Researcher: A phenylalanine juts from a helix in the middle of this site, on an AsnC family protein from Actinomycetes. The binder is an antibody Fv, with heavy (HC) and light (LC) chains each numbered sequentially.

Target: MVDTTTNDPNDPVGHLVALRAVAEARRDLDDREYFHVLQARALGVSWEGIASALGVSRQAVHRRFRRRIAGDALATS

Starting design: VH: QVQLQQPGTDLVKPGASVKLSCKASGYNFKYFGMHWVKQRPGQGLEWIGNIYPLFDNINQNEKFKNKATLTVDKSSSTAYMHLSSLTSEDSAVYYCAIGPLAPAYWGQGTTLTVSS VL: DIVMTQSQKFMSTSVGDRVSVTCKASQNVNKNVAWYQQKPGQSPKALIYSASNRYSGVPDRFTGSGSGTDFTLTISDVQSEDLTEYFCEQYYPSSSTFGGGTKLEIK

Backbone model:
Amino acid sequence: MVDTTTNDPNDPVGHLVALRAVAEARRDLDDREYFHVLQARALGVSWEGIASALGVSRQAVHRRFRRRIAGDALATS
Amino acid sequence: QVQLQQPGTDLVKPGASVKLSCKASGYNFKYFGMHWVKQRPGQGLEWIGNIYPLFDNINQNEKFKNKATLTVDKSSSTAYMHLSSLTSEDSAVYYCAIGPLAPAYWGQGTTLTVSS
Amino acid sequence: DIVMTQSQKFMSTSVGDRVSVTCKASQNVNKNVAWYQQKPGQSPKALIYSASNRYSGVPDRFTGSGSGTDFTLTISDVQSEDLTEYFCEQYYPSSSTFGGGTKLEIK
Repeated sequence: MVDTTTNDPNDPVGHLVALRAVAEARRDLDDREYFHVLQARALGVSWEGIASALGVSRQAVHRRFRRRIAGDALATS
Repeated sequence: QVQLQQPGTDLVKPGASVKLSCKASGYNFKYFGMHWVKQRPGQGLEWIGNIYPLFDNINQNEKFKNKATLTVDKSSSTAYMHLSSLTSEDSAVYYCAIGPLAPAYWGQGTTLTVSS
Repeated sequence: DIVMTQSQKFMSTSVGDRVSVTCKASQNVNKNVAWYQQKPGQSPKALIYSASNRYSGVPDRFTGSGSGTDFTLTISDVQSEDLTEYFCEQYYPSSSTFGGGTKLEIK
């Protein structure tokens, strides 16, 4: 659960705490996205199918995941 | 390179519990399921279950649901299997194994002996 | 539960022969079958995934085939080191079962 609220909108520390929470949530979503991409590829789902599910082009999917996949010993390319 | 390190042997008494370990290296630990497999002497391979560290998601053979508990420690890249209420039927080699889906890389196995 | 049946527990063969080890699933498992080799005293070694794909470093003489319920591991030009035990495994969709194993012995 991500809490981005602040008790005092004029307190800059509260905004930094909220931004940290946003950054953590993005990292969690990135992890979940990559996990599902890895599982889908291992099951034979095409890059086009993955792109369609993510609502982006095949080009964008390939660009986003190419380096990560290449560096992971267990990943299916 | 992908490596799974398991202790070679463990000796325990009937009725006790044991926690077997599997230390992983050479891949990104949190994204792949760690499998556990039992092999009794002279017998075939029996899948116990797997655990995915990212979600702590466990898939388990029903036969082992009340026998084995699977956990991970992501900070040390180590998987654990806790076996409870040990009997002589639990004497076996226990493997951990990892892969994209099916086991591709196997540990050397821990030989567990349950003896009075 | 999906049962994987290797109907022949033992098979006799000779160096240089072609031998086929079979595995039958109790229901459709698509191509989610893997094959393993296990020598005495050693952990299993992965040979084939997705019914027909060899892992890196596995000799070309090992060929996997099949889909659905009937699967085959074929060893062409059998070598002396191949005279050991082979297991199939299904891993569909989130669980796994192994076949009972087939031991290749010298004729």

How do they meet?

Modeller: That residue, target F35, lies against HC Y31, Y52, L54 and F55. Target L74 touches HC V2, Y27, F32, I98 and Y105, while HC K30 forms a salt bridge with target D31. All structures and binding effects here are computed and would need experimental confirmation.

Researcher: What happens with HC N to S at position 28 and Y to F at position 31?

Modeller: Predicted binding is about the same. In CDR-H1, serine gains a hydrogen bond to target D72, while phenylalanine, lacking the hydroxyl, loses those to target D31 and R68. The effects may cancel, and the starting design stays.

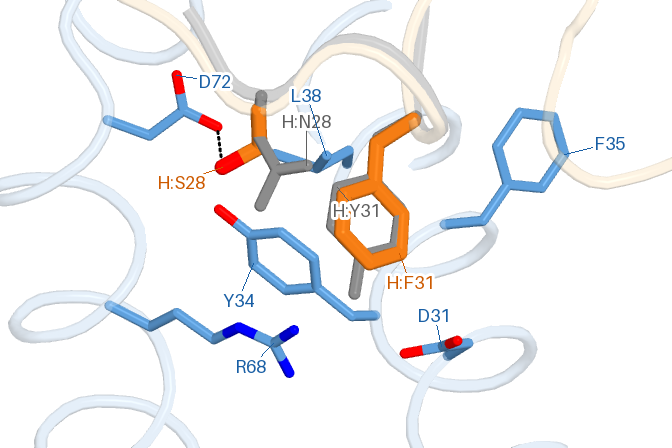
HC N to S at position 28 and Y to F at position 31 near target D31, R68 and D72, with old side chains gray, new ones orange and target residues blue. Each close-up shows one of several predicted models, with close polar atoms joined by dashes; the text goes by what most predictions agree on, which may be fewer bonds.

Researcher: And HC Y to F at position 31 with P to I at position 100?

Modeller: This variant is predicted to bind more tightly and becomes the best design so far. HC F31 still lies against target D31, Y34 and F35. In CDR-H3, proline only grazed the target, whereas isoleucine meets L38, Q39, A42 and A75 and makes a backbone hydrogen bond to Q39. Its larger hydrophobic side chain and free backbone NH plausibly help, though it isn't tested alone.

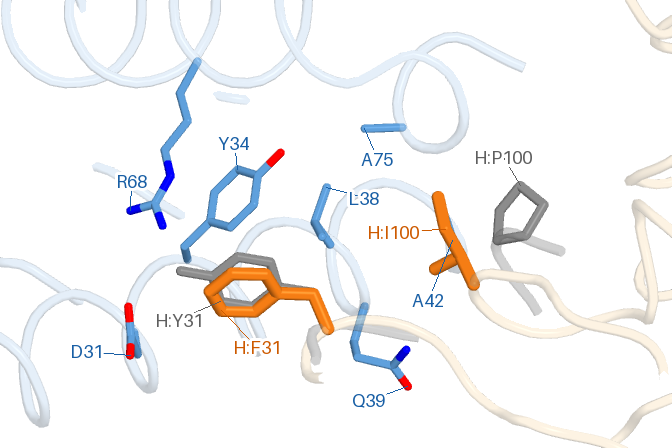
HC Y to F at position 31 and P to I at position 100, with target Y34, L38, Q39 and A42.

Researcher: What about HC Y to W at position 27 and L to E at position 101?

Modeller: Computed binding goes down sharply, and no reliable pose emerges. HC Y27 covered target L74, and HC L101 met target A42 and L43. Tryptophan may be too bulky, or glutamate's charge may suit that nonpolar patch poorly.

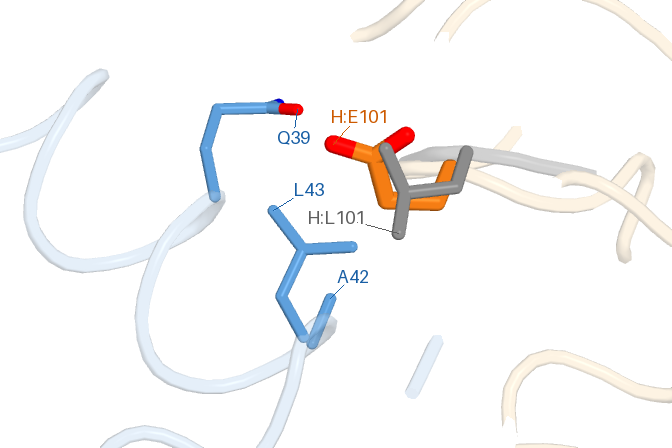
HC L to E at position 101, with target Q39, A42 and L43.

Researcher: Suppose HC takes Y to K at position 27 and F to E at position 32.

Modeller: The modelled interaction gets weaker. Lysine only brushes target L74, and glutamate keeps L74 but loses the phenylalanine's contacts with L38, D72 and A75. Two charged chains probably cover this largely hydrophobic surface less well than two rings.

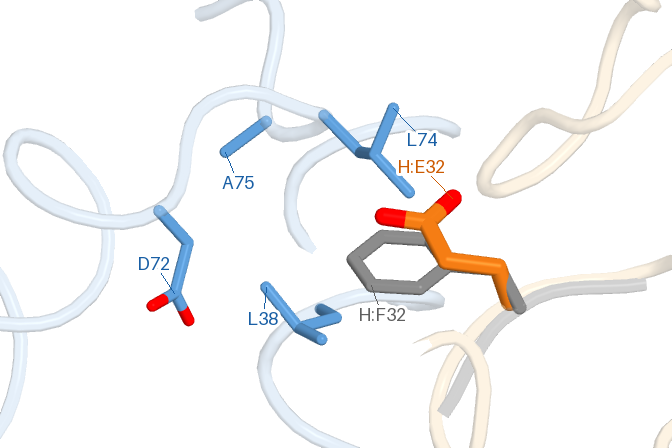
HC F to E at position 32, with target L38, D72, L74 and A75.

Researcher: How about HC Y to W at both positions 27 and 52?

Modeller: That comes out behind in the prediction. HC W52, in CDR-H2, touches target F35 just as tyrosine did, but HC W27 leaves target L74, and HC F32 loses target A75. The larger rings add no packing.

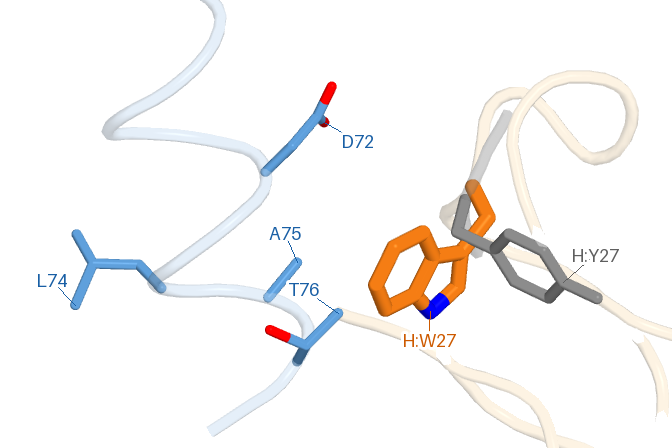
HC Y to W at position 27, with target D72, L74 and A75.

Researcher: What of HC F to R at position 55 with LC Y to N at position 49?

Modeller: The variant is predicted to bind far worse, with no dependable placement. HC F55 rested on target R32 and F35, so arginine there might be repelled by R32. The LC framework mutation also removes a ring that touched target S77.

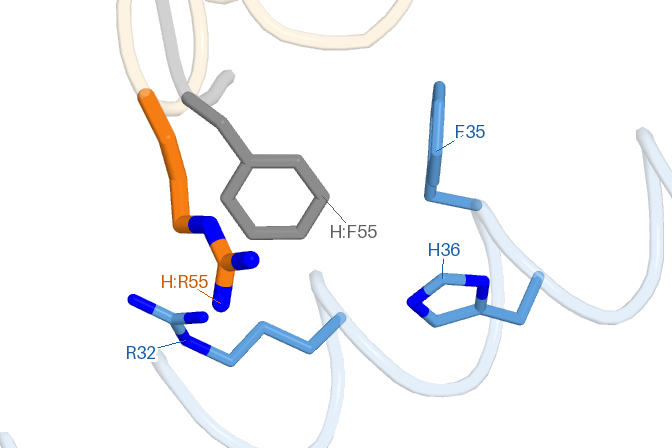
HC F to R at position 55, overlaid on the earlier design's pose beside target R32, F35 and H36.

Researcher: And HC N to S at position 28 with F to Y at position 55?

Modeller: Computed binding goes up, making this the best design so far. Serine again hydrogen-bonds to target D72. Tyrosine keeps the ring contacts with target R32 and F35 and adds packing and a hydrogen bond with H36. Either new bond could contribute, apparently outweighing HC I100's lost contact with target A75.

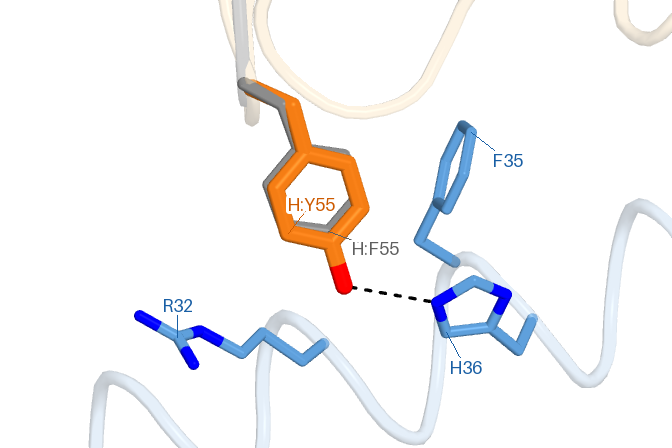
HC F to Y at position 55, with target R32, F35 and H36.

Researcher: What do HC Y to K at position 27 and F to I at position 32 give?

Modeller: They give a design predicted to bind more weakly. Lysine finds no lasting contact, and isoleucine holds only target L74, losing L38, D72 and A75. Even a hydrophobic replacement seems to lack the ring's reach, although the lysine clouds the comparison.

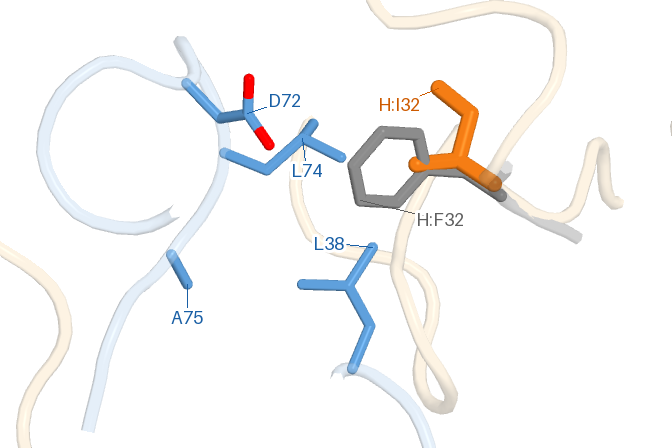
HC F to I at position 32, with target L38, D72, L74 and A75.

Researcher: How do HC F to L at position 31 and L to Y at position 101 fare?

Modeller: They fall far behind in the prediction, leaving the pose uncertain. Leucine may miss the aromatic contacts with target Y34 and F35, or tyrosine may crowd target A42 and L43.

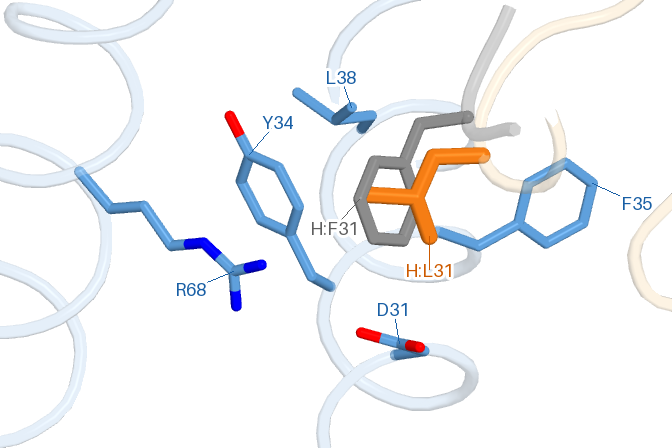
HC F to L at position 31, with target D31, Y34 and F35.

Researcher: What if HC goes back from F to Y at position 31 and from I to P at position 100?

Modeller: The modelled interaction gets much weaker, with no convincing pose. Proline cannot donate a backbone hydrogen bond and would likely forfeit the packing on target L38, Q39 and A42. The result supports the earlier pair of mutations without separating them.

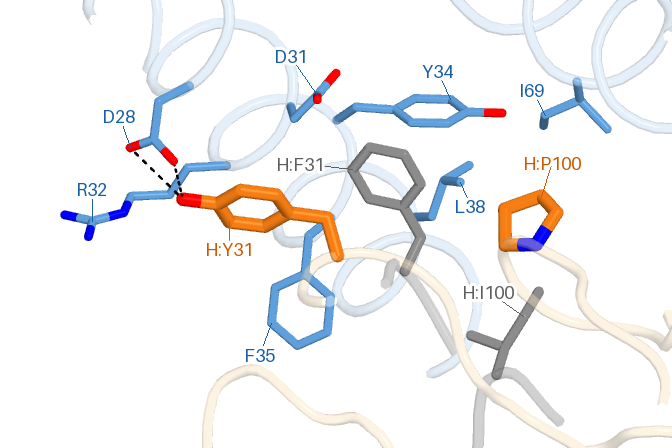
HC F to Y at position 31 and I to P at position 100, with target D31, Y34, F35 and L38.

Researcher: And HC L to H at position 54 with LC Y to F at position 55?

Modeller: Predicted binding drops steeply, and the complex has no trustworthy arrangement. HC L54 lay across target D31, R32 and F35, where a polar ring may fit poorly. LC Y55, in CDR-L2, touched target S77, and its hydroxyl might matter too.

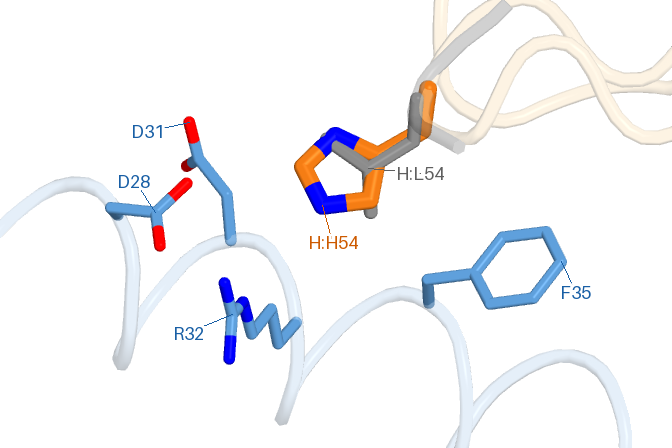
HC L to H at position 54, with target D31, R32 and F35.

Researcher: What about HC I to V at position 100 and L to N at position 101?

Modeller: This is predicted to bind worse. Valine reaches only target A75, losing L38, A42 and the packing and backbone bond at Q39. Asparagine keeps target A42 but loses L43, and the HC S28 hydrogen bond also goes. The loop seems to need its larger aliphatic pair.

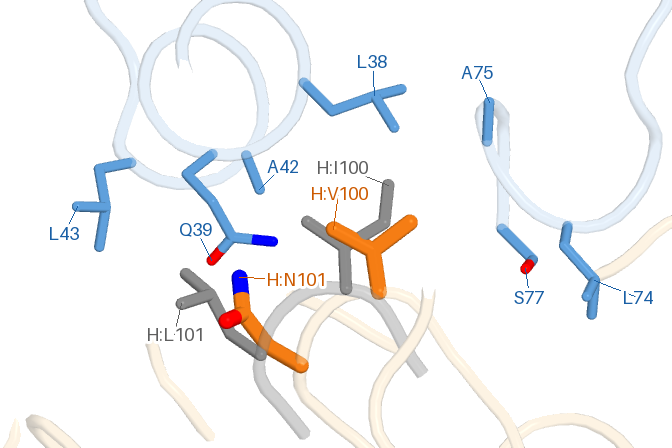
HC I to V at position 100 and L to N at position 101, with target L38, Q39, A42 and L43.

Researcher: Take HC I to T at position 98 with LC Y to V at position 49.

Modeller: The pair comes out ahead in the prediction and gives the best design so far. Threonine, in CDR-H3, touches target L74 as isoleucine did, and LC position 49 has no stable contact before or after. HC Y105 regains target L74, while HC I100 loses packing on target Q39. These shifts don't clearly explain the gain.

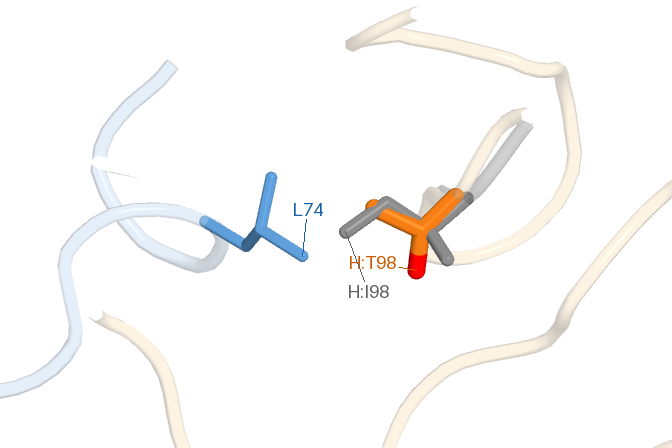
HC I to T at position 98, with target L74.

Researcher: What follows from HC Y to G at position 27 and L to E at position 54?

Modeller: Computed binding goes down a long way, and no clear pose remains. Glycine removes the ring covering target L74, while glutamate may put negative charge too near target D31.

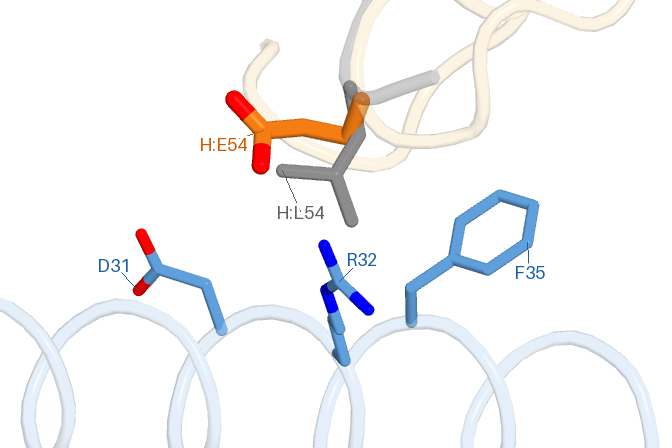
HC L to E at position 54, overlaid on the earlier design's pose beside target D31, R32 and F35.

Researcher: And Y to N at position 55 in both HC and LC?

Modeller: The modelled interaction gets weaker. HC N55 loses target R32, F35 and H36, and LC N55 loses target S77. Asparagine can hydrogen-bond but is probably too short here.

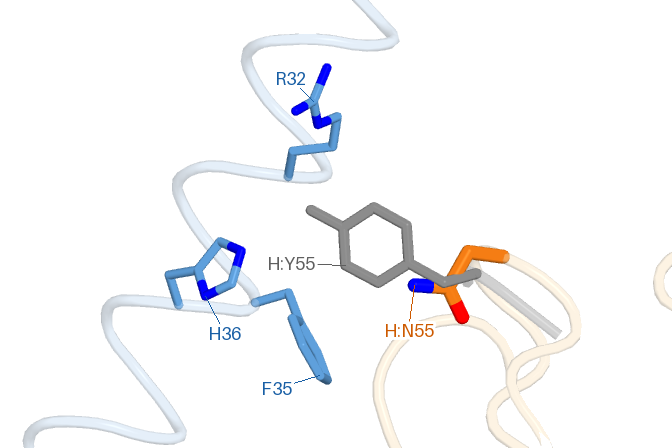
HC Y to N at position 55, with target R32, F35 and H36.

Researcher: Which design is best overall?

Modeller: The one carrying HC S28, F31, Y55, T98 and I100 with LC V49. It is predicted to bind far more tightly than the start, with moderate confidence in the interface.

Final design: VH: QVQLQQPGTDLVKPGASVKLSCKASGYSFKFFGMHWVKQRPGQGLEWIGNIYPLYDNINQNEKFKNKATLTVDKSSSTAYMHLSSLTSEDSAVYYCATGILAPAYWGQGTTLTVSS VL: DIVMTQSQKFMSTSVGDRVSVTCKASQNVNKNVAWYQQKPGQSPKALIVSASNRYSGVPDRFTGSGSGTDFTLTISDVQSEDLTEYFCEQYYPSSSTFGGGTKLEIK

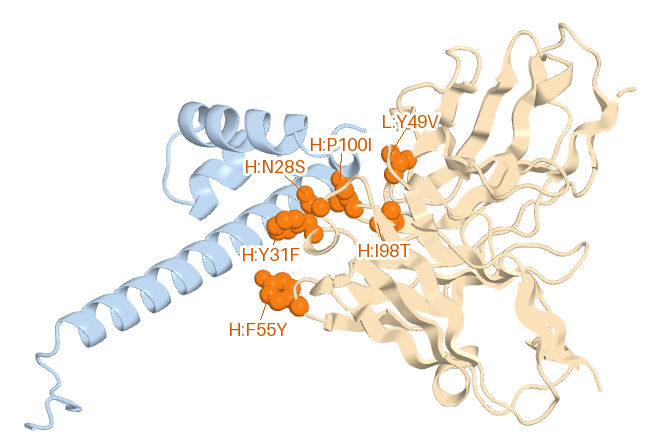
The final complex, with the target pale blue, the binder pale orange and side chains differing from the start as orange spheres.

Researcher: What does this target want from a binder?

Modeller: The predictions favor hydrophobic cover over three patches. Around target F35, use rings at HC 31, 52 and 55, with leucine at 54. Around target L74, keep HC Y27 and F32, with threonine acceptable at 98. Along target L38 to L43, use HC I100 and L101.

Polar partners complete the modelled interface: HC K30 for target D31, HC S28 for target D72, HC Y55 for target H36, and the HC I100 backbone for target Q39. Avoid putting charges on the hydrophobic patches, shrinking the side chains that cover them, or enlarging HC Y27 to tryptophan. Because the mutations come in pairs, each single-position preference remains an inference.